The target is a Big-1 domain-containing protein from a Crocinitomicaceae bacterium. Its site is a surface of strands, with adjoining loops and a short stretch of helix.

Target sequence: MNRENNLYNSRNWAKYLLILFVFIGIQSCYKPKSTIATITVLNDSNNSPVSGATVRLFYEDPTGINTSIIDVQNETTSEGIVNFDFSEYYKDGQAGFAVLDIEVNNTFVGVVQIEERTTTEKTVYL

Starting nanobody sequence: QVQLQESGGGLVQAGGSLRLSCAASGTIPSNYRRGWYRQAPGKQREWVAGINRYGYTFYADFVKGRFTISRDNAKNTVFLQMNSLKPEDTAVYYCNRLLNFFSPADDPWGKGTQVTVSS

Folding the sequences together gives this model.
């Protein structure tokens, strides 16, 4: 057994701190966080998940001036959950957000605000 | 051609109130999505409040509880009632017909209305 166990332990602690610092630095060089909307659909009567429901996130420009529209849809899983990935809208570092209408099976159920580099969670009820 | 014109800004002491107006000049449906944005010198334009075609209102976290957006469909006008104003609310306020990732780039911005809150 090494007589300098306390000094050896102190030096090992410094090594762990260095390893942690390098790991933190490596993580900060990775790509930015994704921009995700997670929608959960529950039955209003019993809070059970609604599977296979069509969730539509959208806005429309009836004036025709805006040539870019958002109108995406997908179906909920057995857990009543659906994800939408908007990360490509922010890949060039543009700041911003959107407020989209939510329809479930063609019924308006609310709105969701999407912010750059965040995951937004919204629960809606049928 | 649709234009949105902001008005109602001014100089006010902290704790004061202002009411901004966004009048549409042209053919815009009275229930169309509208919102307020603001831009302070040297900062990016940021969203403040919105109202959708169903009449739902929604607010940025920094202004919730102090500001109220409303709509008068007969006049095709949207309002922003701003209460309990803080010096940090000093900015040029803009309205726009769309709340979208690309809306500011695709729609023309008006001149805005200056709000200055003195401490």
């Amino acid at each position: 057994m090494n007589r300098e166990n306390n000094l050896y332990n102190s030096r090992n602690w410094a090594k762990y701190l260095l390893i942690l610092f390098v790991f933190i630095g490596i993580q900060s060089c990775y790509k930015p966080k994704s921009t995700i909307a997670t929608i959960t659909v529950l039955n209003d009567s019993n809070n059970s998940p609604v599977s296979g429901a069509t969730v539509r996130l959208f806005y429309e420009d009836p004036t025709g001036i805006n040539t870019s529209i958002i109108d995406v849809q997908n179906e909920t899983t057995s857990e009543g959950i659906v994800n939408f990935d908007f990360s490509e809208y922010y890949k060039d570092g543009q700041a911003g957000f959107a407020v989209l209408d939510i329809e479930v099976n063609n019924t308006f159920v609310g709105v969701v605000q999407i912010e750059e580099r965040t995951t937004t969670e919204k629960t809606v009820y049928l | 051609q649709v234009q949105l014109q902001e008005s109602g800004g001014g100089l006010v002491q902290a704790g004061g109130s202002l009411r901004l107006s966004c009048a549409a000049s042209g053919t815009i449906p009275s229930n169309y999505r509208r919102g307020w944005y603001r831009q302070a010198p040297g900062k990016q334009r940021e969203w403040v409040a919105g109202i959708n075609r169903y009449g739902y209102t929604f607010y940025a976290d920094f202004v919730k509880g102090r500001f109220t957006i409303s709509r008068d469909n007969a006049k095709n006008t949207v309002f922003l009632q701003m209460n309990s104003l803080k010096p940090e609310d000093t900015a040029v306020y803009y309205c726009n017909r769309l709340l979208n990732f690309f809306s500011p780039a695709d729609d023309p911005w008006g001149k805005g209305t200056q709000v200055t809150v003195s401490s």

Nothing here is measured: structures and outcomes alike are computed predictions. Numbering runs sequentially along each chain, without an antibody scheme, and residues belong to the binder unless marked as the target's.

Initially, the nanobody's first binding loop, CDR1, lies by target Tyr59 to Pro62. CDR2 meets target Val99, Asp101, Phe108 and Val111, while CDR3 sets Phe101 among nonpolar and aromatic residues, including target Ile70 and Tyr90. Each variant is built on the running best, beginning with this design.

How is R53K+L98M+N100P+P104Q predicted to fare against the starting design? It fares better and becomes the running best. Where Arg53 and Leu98 only graze the target, Lys53 forms a salt bridge with target Glu60, and Met98 makes a backbone hydrogen bond to target Tyr59 and rests against target Phe97. Pro100 keeps the contacts of Asn100 with target Tyr59 and Ile70, perhaps stiffening CDR3, while position 104 stays free. No single change can take the credit.

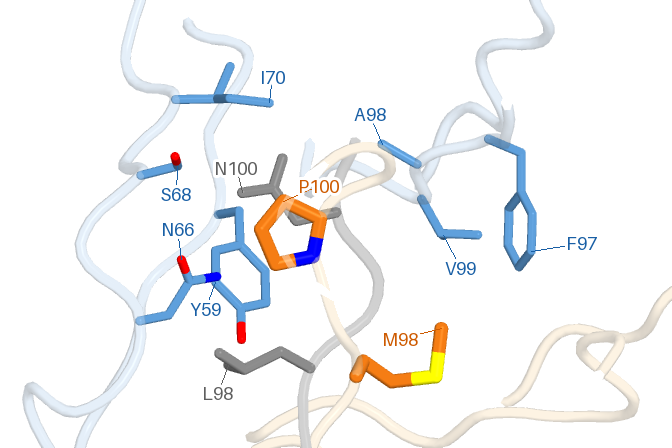
N100P and L98M near target Tyr59, Ile70 and Phe97, with old side chains gray, new ones orange and target residues blue. Here and below, any dashes link polar atoms that lie close in one sampled model; some don't hold up in repeat predictions, and the text doesn't count them.

Would I28H+N52H+F102W+D107S help or hurt the modelled interaction? It hurts. His52 keeps the hydrogen bond to target Asp101, and His28 and Ser107 have no lasting partner. Trp102 reaches target Ile69, Ile70, Tyr89 and Ala98, where Phe102 has no stable contact. However, the binder shifts, breaking the bonds from Tyr54 to target Glu103 and from Arg97 to target Asp61, which may outweigh the added packing.

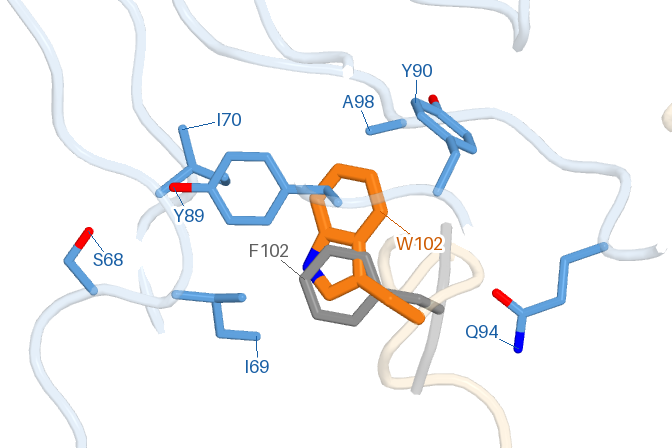
F102W near target Ile69, Ile70, Tyr89 and Ala98.

Is Y32A favourable or unfavourable for predicted binding? Neither; it looks neutral and is not kept. Removing this CDR1 ring loses its contact with target Pro62, which therefore seems dispensable.

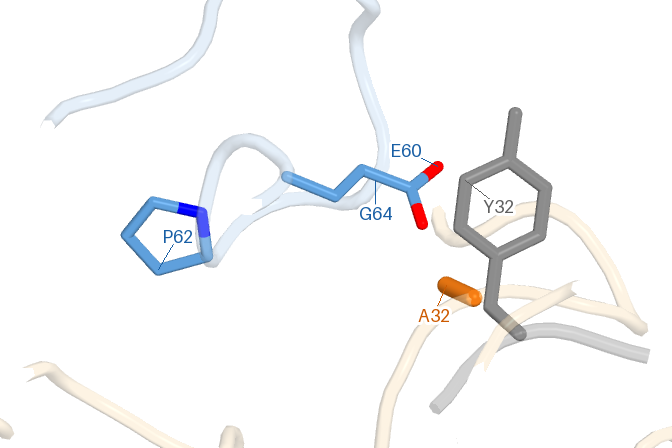
Y32A near target Glu60 and Pro62.

How does I28V+P29M+L99I+F102I alter binding? It is expected to erode it. None of these positions does more than brush the target, before or after, so their own contacts offer no explanation. The cost may be indirect, since Lys53, Tyr54 and Arg97 all lose their acidic partners on the target.

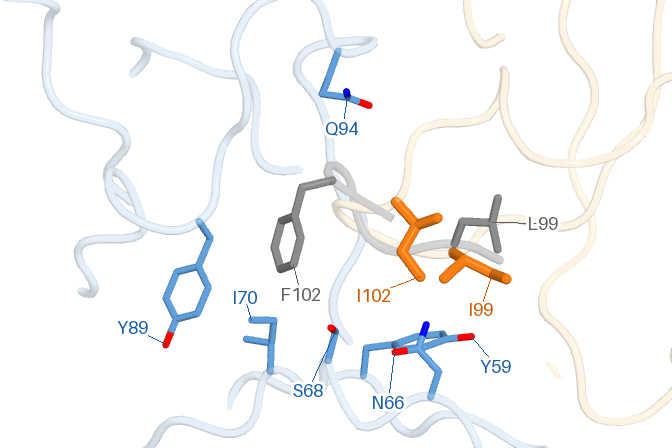
F102I and L99I near target Tyr59, Ser68 and Tyr89.

What does P29K+Y54D+Y56A+F101I do to predicted binding? It weakens it greatly, and the binder can no longer be placed reliably. Pro29 has no partner to lose, but Tyr54 and Tyr56 cover target Phe108, and Phe101 fills the patch around target Ile70 and Tyr90. Removing these rings together probably strips away much of the packing.

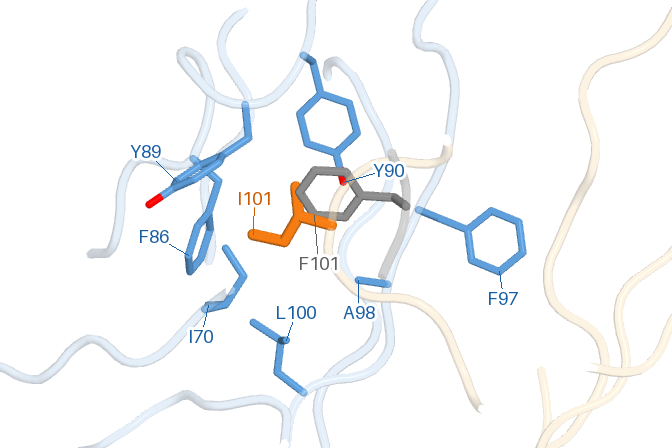
F101I near target Ile70, Tyr89, Tyr90 and Ala98.

How does N52R compare with the running best? It is predicted to fare worse. In CDR2, the hydrogen bond from Asn52 to target Asp101 gives way to salt bridges with target Glu60 and Asp101. Yet Tyr54 loses target Glu103 and Phe108, and Tyr56 loses target Val111. The charge suits this acidic area, but the long side chain apparently unsettles its neighbours.

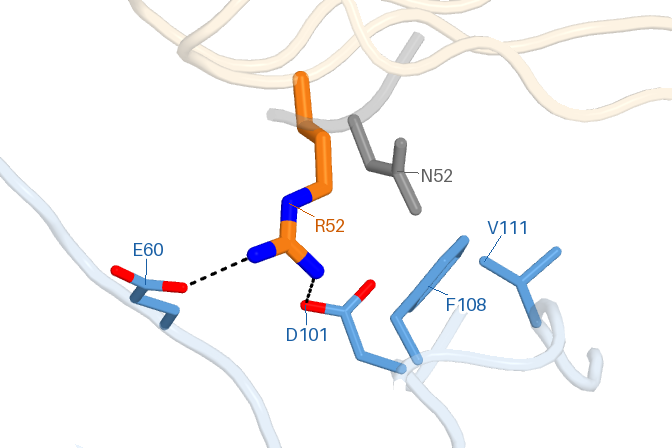
N52R near target Glu60, Asp101 and Phe108.

Should N52S+K53T+F101L+F102Y be expected to help or hurt? It hurts badly in the prediction, leaving no trustworthy arrangement of the complex. The changes remove the charge paired with target Glu60, shorten the partner of target Asp101 and take the ring from beside target Tyr90. Any of these could contribute; Phe102 has no lasting contact to lose.

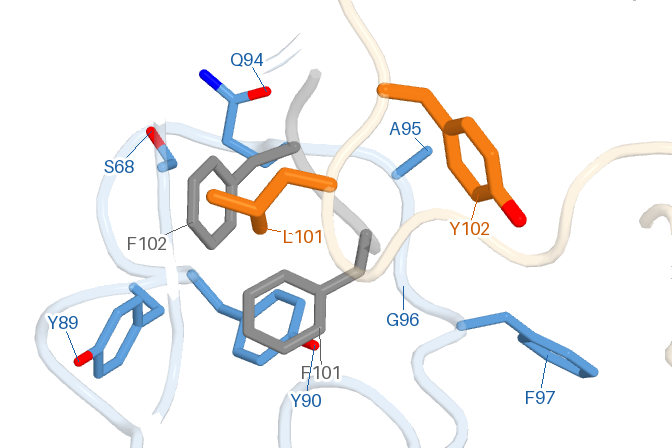
F101L and F102Y near target Tyr89, Tyr90 and Phe97.

Is Y56N favourable or unfavourable for modelled binding? Strongly unfavourable, with the binder's placement becoming uncertain. Tyr56 lies across target Phe108, Gly110 and Val111, a largely nonpolar strand surface that a small polar amide probably cannot cover. Because the change comes alone, it shows that this CDR2 position matters in itself.

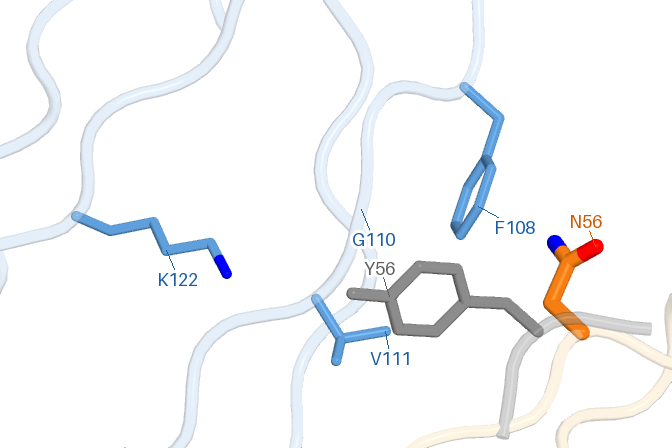
Y56N near target Phe108, Gly110 and Val111.

How does Y32A+L99G+S103D+D106L affect binding? It boosts predicted binding, and all four changes carry forward. Unlike Asp106, Leu106 reaches target Pro62, which Ala32 still touches and Asn31 now joins. Gly99 and Asp103 only skim the target. Pro100 gains a backbone-to-backbone hydrogen bond with target Val99, possibly because the adjacent glycine lets CDR3 settle differently, though the contributions cannot be separated.

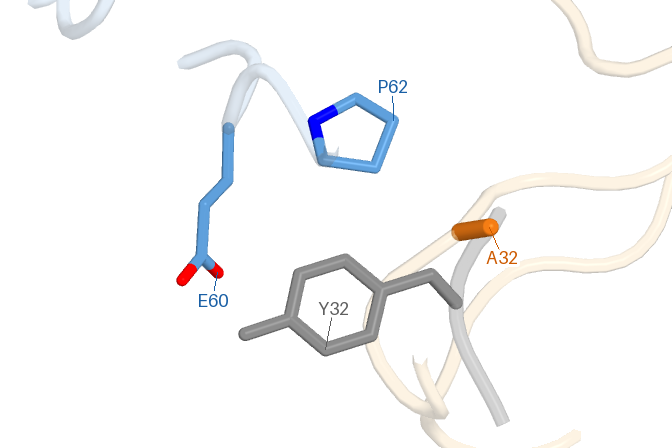
Y32A beside target Glu60 and Pro62.

What does Y54L+M98Y+G99A+F101L do to binding? It sharply weakens predicted binding, and the binder moves. Leu54 loses the tyrosine's hold on target Glu103 and Phe108. Leu101 meets target Tyr89 and Tyr90 but gives up target Ile70, Gln94 and Ala98. Ala99 remains marginal, and the added packing of Tyr98 against target Tyr59 and Val99 does not compensate.

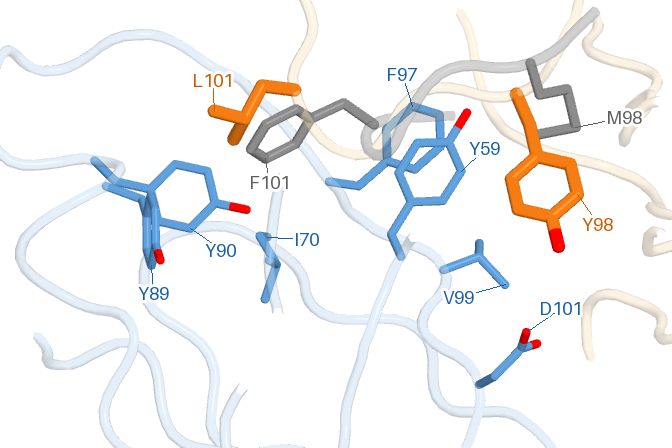
F101L and M98Y near target Tyr59, Tyr90 and Val99.

How does F102V fare against the running best? It is predicted to fare better and is kept. By this stage Phe102 rests on target Gly96 and Phe97, pairing its backbone with the latter's. Val102 preserves that bond and the packing against target Phe97, while Arg97 gains a hydrogen bond to target Thr63. Valine favours extended backbones, which may suit this pairing with a strand.

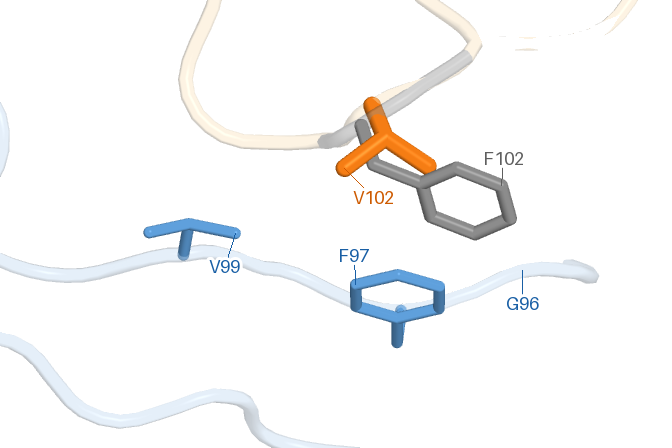
F102V near target Gly96, Phe97 and Val99.

Would N52I help or hurt the computed interaction? It hurts. Isoleucine cannot replace the side-chain hydrogen bond to target Asp101 and only grazes target Val99 and Val111. Lys53 switches from target Glu60 to Asp101, and Tyr54 loses target Glu103, suggesting that Asn52 helps organise the polar contacts of CDR2.

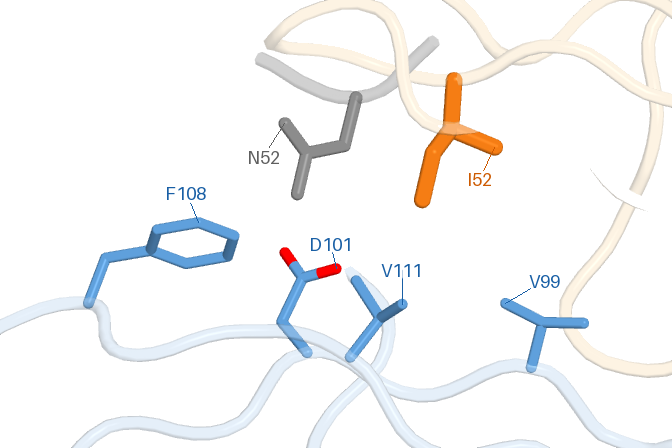
N52I near target Val99, Asp101 and Val111.

Is K53R+M98L+G99L+P100N favourable or unfavourable? Restoring these starting residues is unfavourable for predicted binding. Arg53 loses the salt bridge to target Glu60 despite keeping the charge, and Leu98 loses the backbone bond to target Tyr59. Leu99 gains packing against target Asn66, and Asn100 adds hydrogen bonds to target Ser68, Ile69 and Ile70, but these evidently fall short.

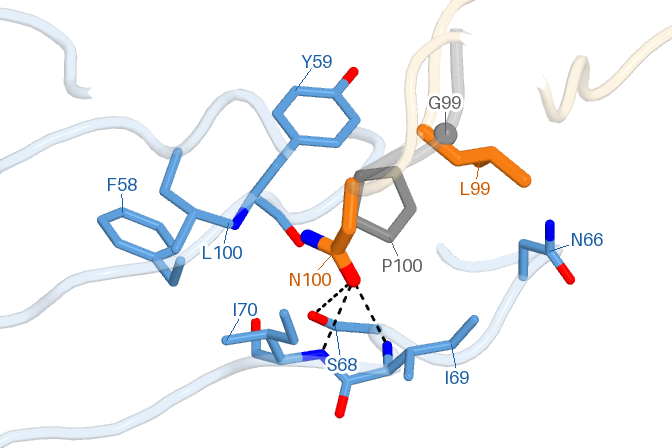
P100N and G99L near target Asn66, Ser68 and Ile70.

How does D107G alter binding? It leaves predicted binding about as it is, and the running best stands. Neither residue at this CDR3 position keeps contact with the target, which fits the neutral result.

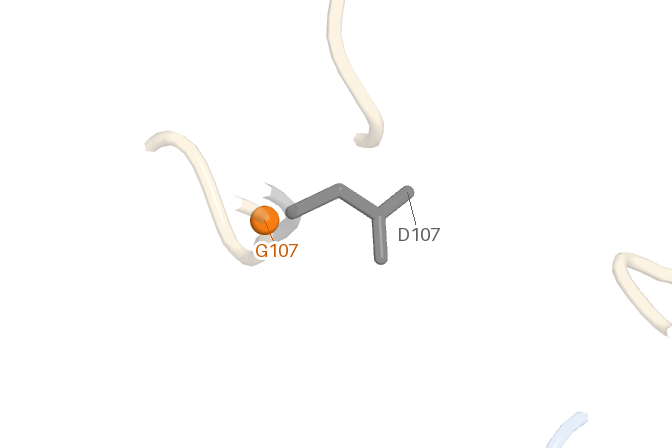
D107G, with no target residue close enough to draw.

What does F58R do to modelled binding? It weakens it greatly. In CDR2, Phe58 covers target Val99, whereas Arg58 makes a hydrogen bond to target Gln113, and Asn52 also loses its packing against target Asp101. A polar link appears to be a poor trade for burying the valine.

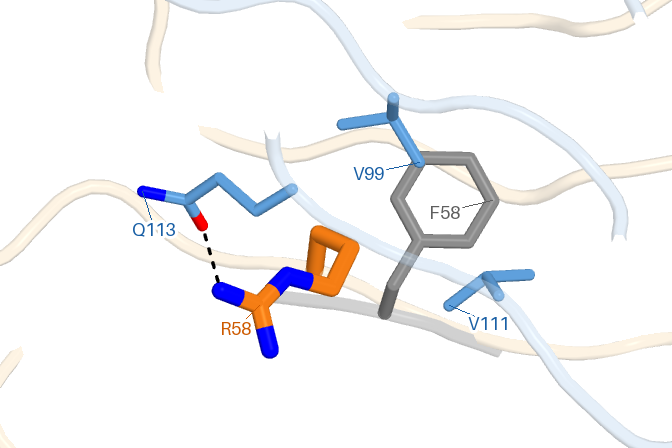
F58R near target Val99, Val111 and Gln113.

How is R97Y+G99N+F101N+D103T predicted to fare against the running best? Far worse. Tyr97 leans on target Pro62 in place of the arginine's bonds to target Asp61 and Thr63. Asn101 merely brushes the patch that Phe101 fills, while positions 99 and 103 stay peripheral. Losing a charge pair and a hydrophobic anchor together is the likely cause.

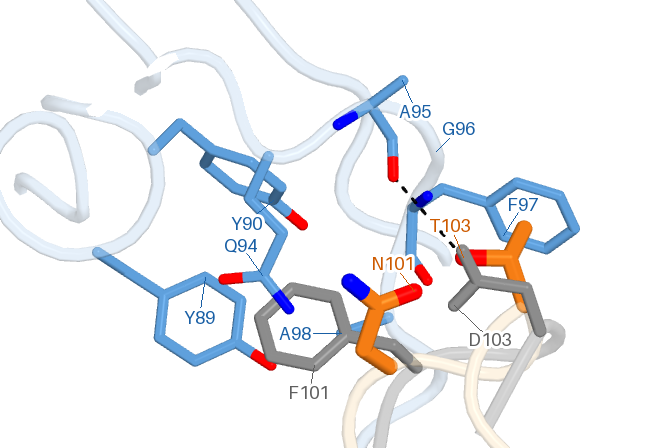
F101N and D103T near target Tyr90, Gln94 and Ala98.

Would K53L+Y56D+R97P+L106I help or hurt? It severely hurts predicted binding, and no dependable placement emerges. The positive partners of target Glu60 and Asp61 disappear, and an acid replaces the ring over target Phe108, plausibly adding repulsion from an already acidic site. The effect of changing Leu106, now against target Asn66, cannot be told apart.

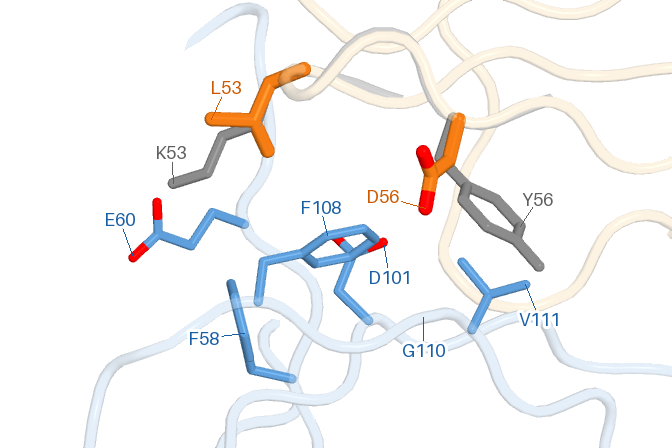
Y56D and K53L near target Glu60, Phe108 and Val111.

Is Y54S+R97Y+G99M+F101I favourable or unfavourable for predicted binding? Strongly unfavourable, and the binder shifts. Ser54 loses target Asp101, Glu103 and Phe108, and Tyr97 exchanges the bonds to target Asp61 and Thr63 for a backbone bond to target Tyr59. Ile101 leaves the phenylalanine's partners for target Ile69 and Tyr89. Closer packing of Met99 against target Tyr59 does not make up the difference.

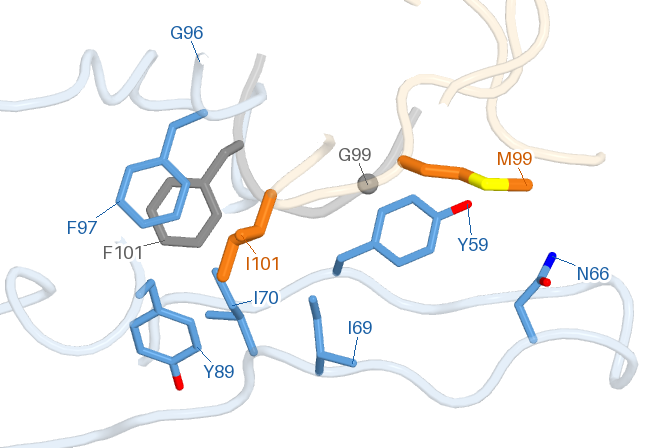
F101I and G99M near target Tyr59, Ile69 and Tyr89, with the old binder laid onto the new pose.

The overall best carries Y32A+R53K+L98M+L99G+N100P+F102V+S103D+P104Q+D106L. It is predicted to bind far better than the start, with a confidently modelled interface.

Final sequence: QVQLQESGGGLVQAGGSLRLSCAASGTIPSNARRGWYRQAPGKQREWVAGINKYGYTFYADFVKGRFTISRDNAKNTVFLQMNSLKPEDTAVYYCNRMGPFVDQALDPWGKGTQVTVSS

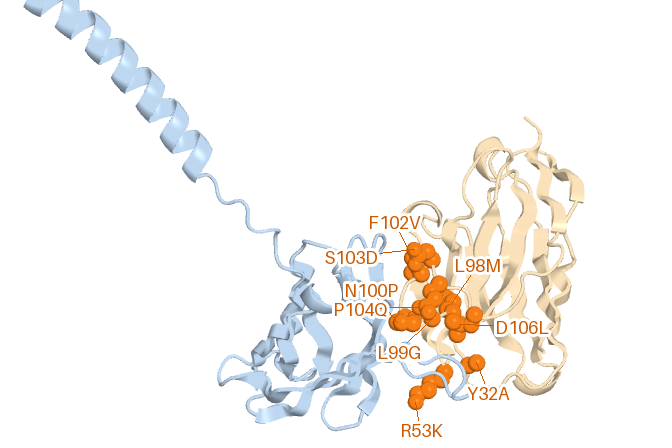
The final complex, with the target pale blue, the binder pale orange and side chains that differ from the start as orange spheres.

The predictions favour aromatic cover for the target's nonpolar patches. Single changes support Tyr56 over target Phe108, Gly110 and Val111, and Phe58 over target Val99. Tyr54 by target Glu103 and Phe108, and Phe101 by target Ile70 and Tyr90, also look important, although they are only ever replaced alongside other residues.

For the target's acids, the favoured partners are Asn52 for target Asp101 and, on the evidence of combined changes, Lys53 for target Glu60 and Arg97 for target Asp61. CDR3 does best with Met98 followed by compact Gly99, Pro100 and Val102, in a loop that makes backbone bonds to target Tyr59, Phe97 and Val99. The predictions argue against shrinking the rings at 54, 56, 58 and 101 or swapping them for charged residues, removing those positive charges, and putting bulky or nonpolar side chains at 52, even when new contacts appear in exchange.